# Fitting a helical minibinder to an acidic lipocalin surface

How do you bind a surface that mixes negative charge with greasy patches? Carboxylates need water or polar partners, while the hydrophobic side chains beside them favor burial. This site on a lipocalin family protein from Flavobacteriaceae presents both, spread over strands and loops.

Target sequence: MKQIIIVLSAFILLSCNQNHKKEDLLGTWDIVSSIDIETGEVEEFPESDEELLAEFKSDSLYLIENSNPTNVFSWRINRDTLFLNEADTVYIKELTADKLVVEYDFIGMIRLELKKRKQ

The starting binder has 82 residues and meets the site with two helices: SELQMKKKKLATLYAKILLMLKLLNIRMRKFIKKAEEAGGGDEEVIKELIKDRGEIKRKIAKIELAIEQYEKLEKEIIELMQ

Here is the predicted structure of the unmutated complex.
Amino acid sequence: MKQIIIVLSAFILLSCNQNHKKEDLLGTWDIVSSIDIETGEVEEFPESDEELLAEFKSDSLYLIENSNPTNVFSWRINRDTLFLNEADTVYIKELTADKLVVEYDFIGMIRLELKKRKQ
Amino acid sequence: SELQMKKKKLATLYAKILLMLKLLNIRMRKFIKKAEEAGGGDEEVIKELIKDRGEIKRKIAKIELAIEQYEKLEKEIIELMQ
């Protein structure tokens, strides 16, 4: 019993510390949920008419509303950290081929879940 | 340079504010739709709407604080340009 719990705990910790590949970020992502970490308040967003998108190109990140880019950032990653404009940090909590979970500060920590758009 | 760093921070803060405003707009549309569909005085629906209203107010308060931070940083930038 105890050894199983220790193994599971270590496995969880390893997942939190994995190095993320720049190539896995490239592409267009839908924002599908937001969580206020302090309060636990959750907002879920349908793949809907609002089209709130994040597009990672090789050296630029675009926030897109209704097909129009509204903001552009430079970006780079180092381990679990995404740096925007060399001035702000976003923490990558999970990155797979089709799922991205990040946390960033906006008057308290916000967690965003994004799903990669197949197109 | 200090000026360029602050300009980059301002742009990033602006984008975060815009993102949160867009998320708030989506939440407001859901709230209005729920209130319209409820129609009546069902106590459980009313309690749910009161909870939704509280969450919306907290999101608005956070955005207002971020706007205050934006204005402060903007003033610092203007002073550096003089």
């Amino acid at each position: 019993m105890k050894q199983i719990i220790i193994v599971l705990s270590a496995f969880i910790l390893l997942s939190c510390n994995q190095n993320h590949k720049k190539e896995d970020l490239l592409g267009t992502w839908d924002i599908v949920s937001s969580i206020d970490i302090e309060t636990g308040e959750v907002e879920e967003f349908p793949e809907s008419d609002e089209e709130l998108l994040a597009e990672f190109k090789s050296d630029s990140l675009y926030l897109i509303e209704n097909s129009n880019p509204t903001n552009v950032f430079s970006w780079r990653i180092n381990r679990d950290t995404l740096f925007l404009n060399e001035a702000d940090t976003v923490y990558i909590k999970e990155l797979t081929a089709d799922k991205l979970v990040v946390e960033y500060d906006f008057i308290g920590m916000i967690r965003l879940e994004l799903k990669k758009r197949k197109q | 340079s200090e000026l360029q760093m602050k300009k980059k921070k301002l742009a990033t803060l602006y984008a975060k504010i815009l993102l949160m405003l867009k998320l708030l707009n989506i939440r407001m549309r859901k709230f209005i739709k729920k209130a319209e569909e409820a129609g009546g005085g069902d106590e459980e629906v009313i309690k749910e709407l009161i909870k939704d209203r509280g969450e919306i107010k907290r999101k608005i308060a956070k955005i207002e604080l971020a706007i205050e931070q934006y204005e402060k940083l903007e003033k610092e930038i203007i002073e550096l340009m003089q």

Each design below is compared with the template, meaning the best design so far. All structures and outcomes are computed predictions, and none has been measured in an experiment.

## R58S

R58S is worth a look, because it hardly moves predicted binding. On binder helix 2, arginine forms a salt bridge with target E41, which serine scarcely reaches. Binder K59 picks up a bridge to the same glutamate and may compensate. The template stays as it is.

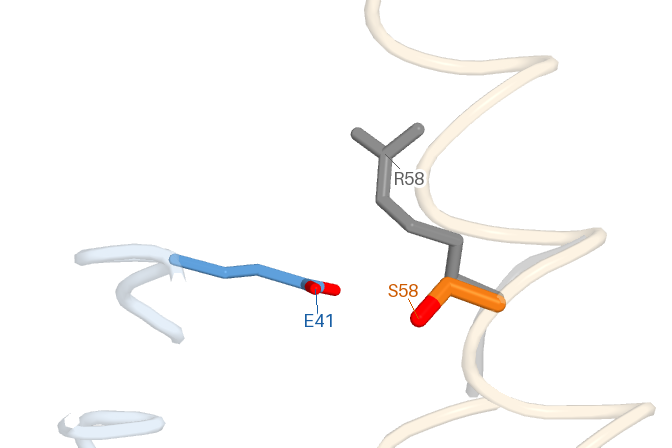
R58S beside target E41, with the old side chain in gray, the new one in orange and target residues in blue. The close-ups each come from a single predicted structure, whose polar contacts are dashed; the text follows the consensus of the predictions, so the two can differ.

## M20D

M20D renders the binder less sticky in the prediction. Methionine on helix 1 rests against target F106, and so does aspartate. The likely cost is stripping water from a carboxylate beside a nonpolar ring, which a new hydrogen bond from binder K62 to the target F106 backbone apparently cannot repay.

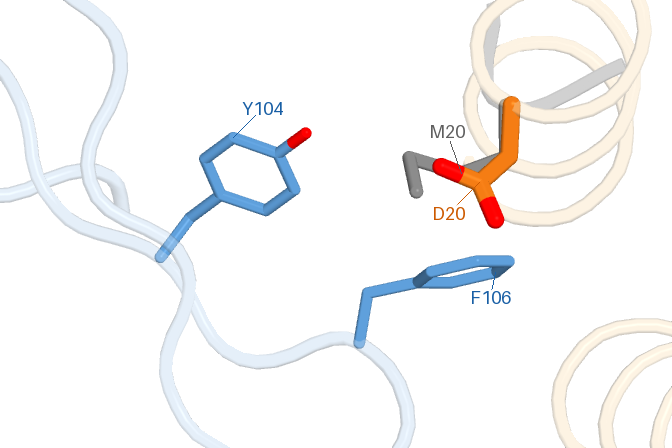
M20D with target Y104 and F106.

## K8V and K62Y

The binder is altered by K8V and K62Y, and its predicted grip loosens sharply. In the template, binder K8 lies against target N85, while binder K62 pairs with target D36, touches target I107 and hydrogen-bonds to its backbone. The variant cannot be placed reliably, so its contacts are unknown. Losing K62's interactions is a plausible cause, but this design does not separate the changes.

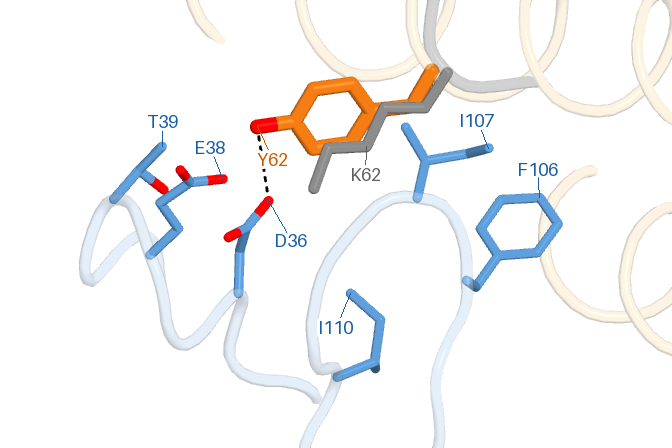
K62Y among target D36, F106, I107 and I110.

## L23Y

When L23Y is introduced into the template, predicted binding holds steady. Tyrosine keeps leucine's contact with target F45 and extends to target S34. There seems to be room for a ring at this helix 1 position, but little reward, and the change is not kept.

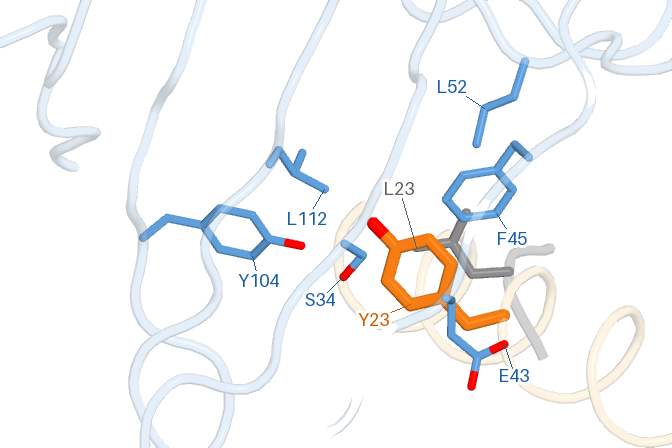
L23Y near target S34, E43 and F45.

## M5K, A15S and I17K

The set M5K, A15S and I17K is predicted to underperform the template by a wide margin. Beforehand, binder M5 grazes target E86 and A87, binder A15 sits against target N71 and F73, and binder I17 meets target F106. Afterward, no dependable binding arrangement emerges. Making helix 1 more polar where it covers aromatic rings may be responsible, though no single change can be blamed.

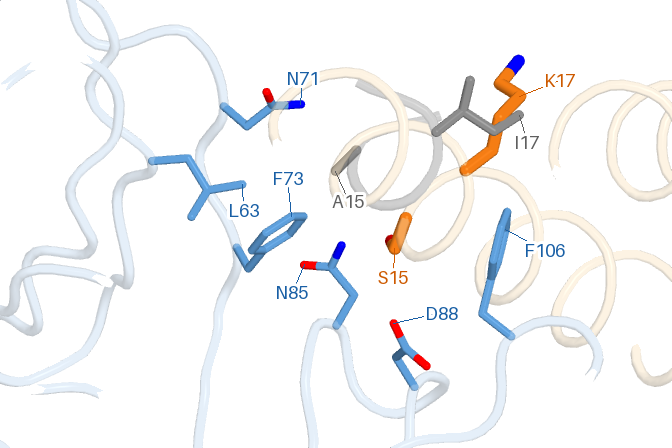
A15S and I17K with target N71, F73 and F106.

## K22I and Q69Y

K22I with Q69Y deserves a look, because the pair leaves modelled binding about level. Binder position 22 gives up its salt bridge to target E65, but still touches that residue and adds target L52. On helix 2, the new tyrosine leans on target I107, which glutamine only brushes. Added packing may balance the lost charge pair. Neither change is carried forward from this design.

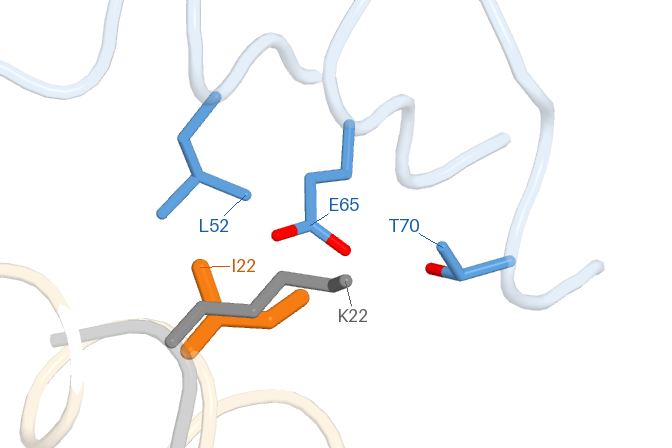
K22I beside target L52, E65 and T70.

## R27L

R27L makes the modelled binder about as sticky as before. Arginine lies along target E43 and forms a salt bridge with it, whereas leucine makes only glancing contact. That bridge appears dispensable in this setting, but the template is unchanged.

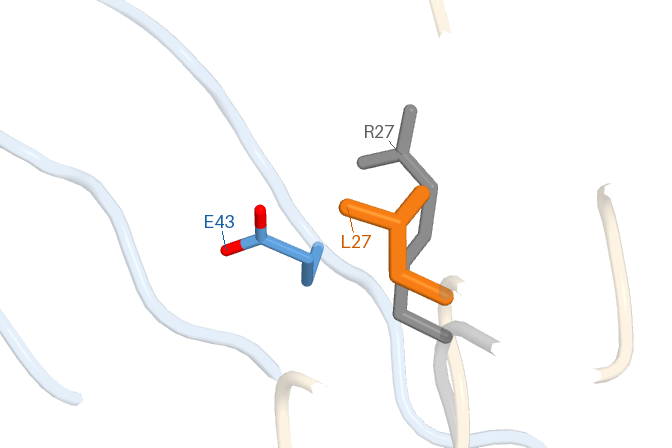
R27L next to target E43.

## M20L, K22R and I26F

The binder takes on M20L, K22R and I26F, and its predicted grip loosens. Leucine preserves the contact with target F106. Arginine trades the bridge to target E65 for contact with target L52 and a hydrogen bond to the target E51 backbone. Phenylalanine meets target P46 instead of F45.

Elsewhere, binder I17 leaves target F106 as binder L13 arrives, and binder K16 loses its bond to the target D105 backbone. Together, these shifts suggest a less favorable seating of helix 1.

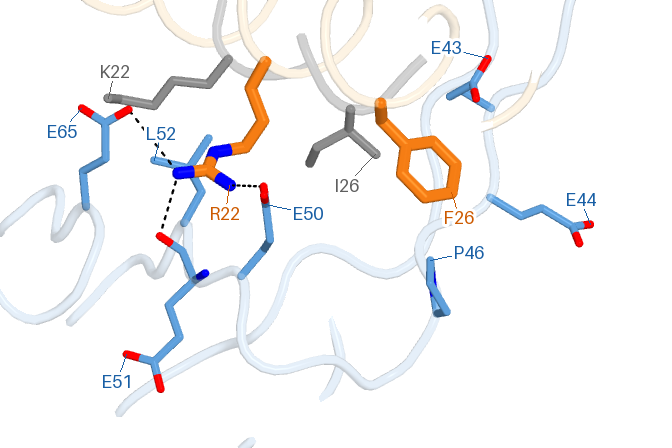
K22R and I26F with target P46, E51, L52 and E65.

## K16R

With K16R in the template, computed binding holds about steady. Lysine bridges to target D88, hydrogen-bonds to the target D105 backbone and lies against target Y104 and F106. Arginine keeps only the aromatic contacts. New interactions, including a hydrogen bond from binder T12 to target D88, may make up the difference. Lysine stays.

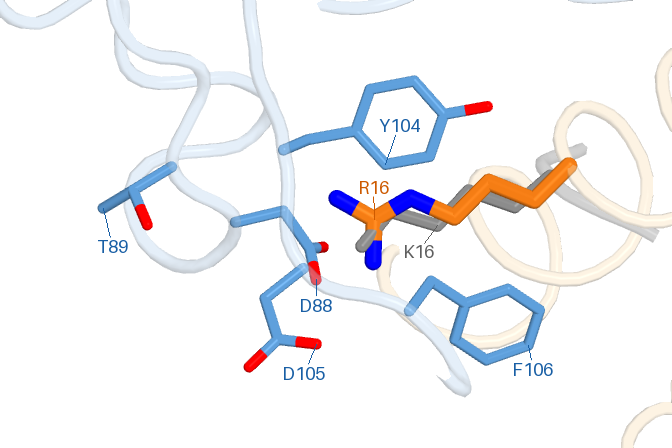
K16R among target D88, Y104, D105 and F106.

## K62W

Set against the template, K62W falls far behind in predicted binding. Tryptophan cannot replace lysine's salt bridge with target D36, and its bulk may fit poorly by target I107, although no trustworthy complex is available to show this. As a lone change, it strengthens the suspicion that K62Y contributes to the earlier loss.

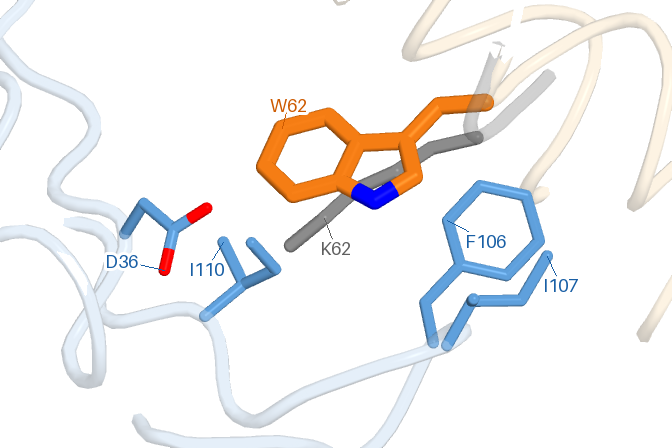
K62W with target D36, F106, I107 and I110.

## M20A

M20A is worth a look, because it improves predicted binding. Alanine touches target F106 just as methionine does, so the contacts alone do not explain the gain. A small nonpolar group may let the helix settle against the ring without immobilizing a flexible chain or burying a charge, as aspartate would. M20A joins the template.

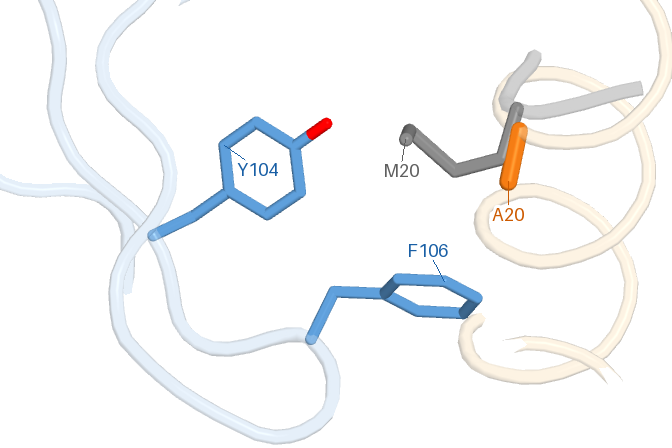
M20A beside target Y104 and F106.

## K16D and N25L

K16D and N25L render the binder far less sticky in the prediction. Aspartate retains contact with target F106 but loses lysine's interactions with target D88, Y104 and D105. Binder position 25 goes from skimming target E50 to having no consistent partner. Placing a negative charge near target D88 is the likelier culprit, though N25L may contribute.

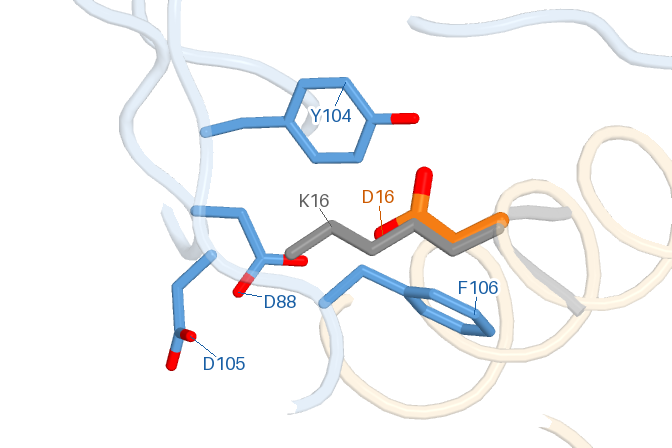
K16D near target D88, Y104, D105 and F106.

## L23W and I26V

The binder is altered by L23W and I26V, and its computed hold weakens. Tryptophan keeps target F45 and spreads across target I31, S33, S34 and E43. The shorter valine also keeps F45, but loses isoleucine's contacts with target E50 and L52. Binder I63 also parts from target F106, so extra contact around the large ring may come at the expense of fit elsewhere.

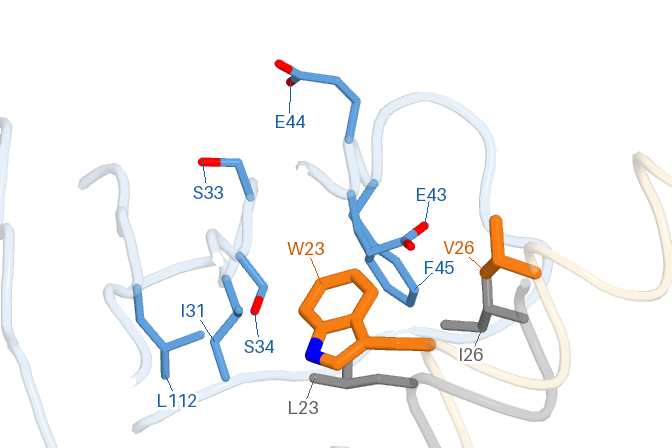
L23W and I26V with target I31, S34, E43 and F45.

## K8N and R27K

When K8N and R27K enter the template, predicted binding improves. Asparagine stays against target N85 and adds a hydrogen bond to its backbone, while lysine at binder position 27 preserves the packing and salt bridge with target E43. The new bond from a short, neutral amide is an appealing explanation, but neither change is tested alone. Both are carried forward.

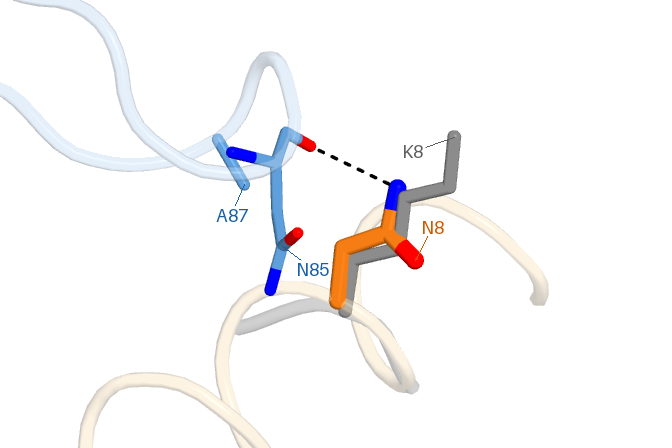
K8N beside target N85 and A87.

## A15G, K22I and L23I

The set A15G, K22I and L23I is predicted to outperform the template. Glycine largely withdraws from target N71 and F73. Binder I22 gives up lysine's contact with target E50 and its bridge to target E65, and rests against target L52, L63 and E65. Binder I23 keeps target F45 and adds E43.

Nearby, binder L18 now reaches target N71, and binder L19 meets target L52 and L63. Helix 1 may be settling more snugly on this hydrophobic patch. The credit belongs to the combination, and all three changes join the template.

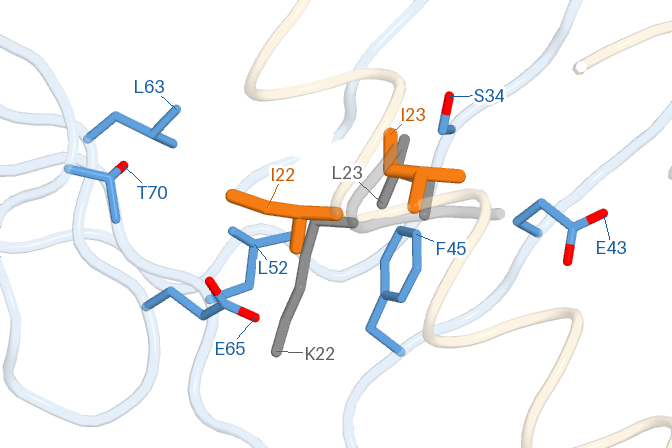
K22I and L23I among target E43, F45, L52, L63 and E65.

## T12H and L18Y

T12H with L18Y merits a look, because the pair impairs predicted binding. Histidine keeps threonine's contacts with target F73 and D88, adds target L84, and hydrogen-bonds to D88 instead of target N85. Tyrosine moves from target N71 to T70 and hydrogen-bonds to target E65. Meanwhile, binder K16 loses its bridge to D88, perhaps because histidine competes for the carboxylate.

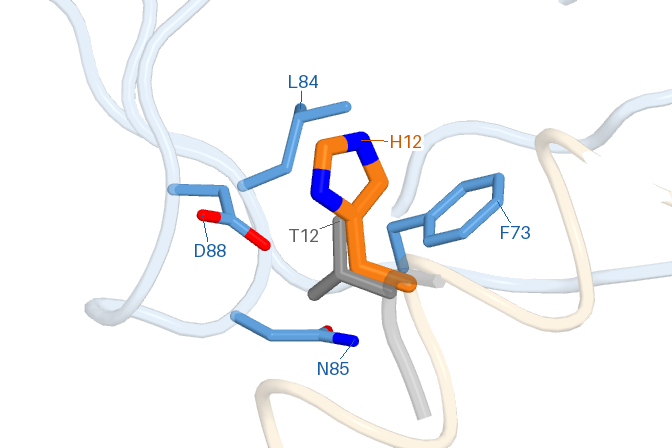
T12H with target F73, L84, N85 and D88.

## K16Y and E74M

K16Y and E74M leave the binder's predicted stickiness about the same. Tyrosine maintains contact with target Y104 and F106, adds target L84, and swaps the salt bridge to target D88 for a hydrogen bond. Binder position 74 has no lasting target contact before or after. Packing and a polar bond may therefore substitute for charge at position 16. Neither change is kept.

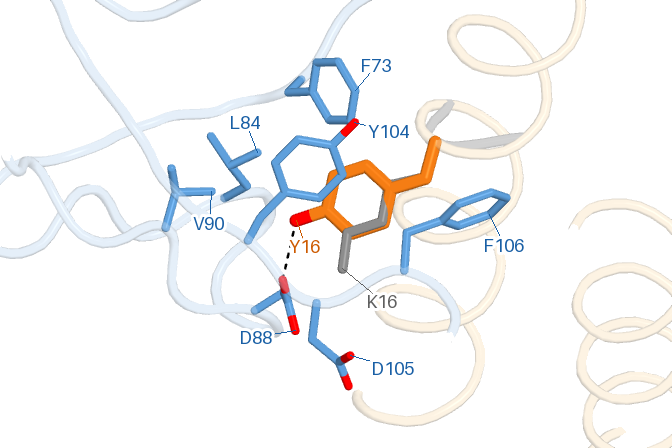
K16Y among target L84, D88, Y104 and F106.

## The final design

The best design overall carries K8N, A15G, M20A, K22I, L23I and R27K. It is predicted to bind far better than the start, with a confidently modelled interface.

Final sequence: SELQMKKNKLATLYGKILLALIILNIKMRKFIKKAEEAGGGDEEVIKELIKDRGEIKRKIAKIELAIEQYEKLEKEIIELMQ

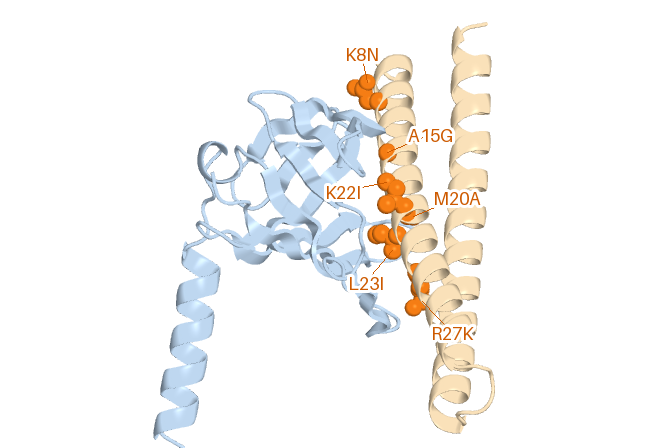
The final complex, with the target in pale blue, the binder in pale orange and side chains that differ from the start as orange spheres.

## What this target wants from a binder

The predictions favor compact nonpolar side chains over the target's hydrophobic patches. Binder I17, A20, I63, L65 and A66 surround the target's F106 and I107 loop, with alanine the best residue tried at position 20. Binder L19 and I22 cover target L52 and L63, with glycine nearby at binder position 15, while binder I23 and I26 cover target F45.

Around that packing, they favor well-placed polar partners: lysine at binder position 62 for target D36, and short hydrogen-bonding residues at 8 and 12 for target N85. Binder position 16 suits a long side chain that can both pack and donate hydrogen bonds, with lysine, arginine and tyrosine all appearing acceptable. The salt bridges from binder positions 27 and 58 each look optional.

The predictions argue against aspartate at binder position 20 and probably 16, aromatic rings at 62, and making positions 5, 15 and 17 more polar together. They also give little reason to add bulk merely to touch more of the target.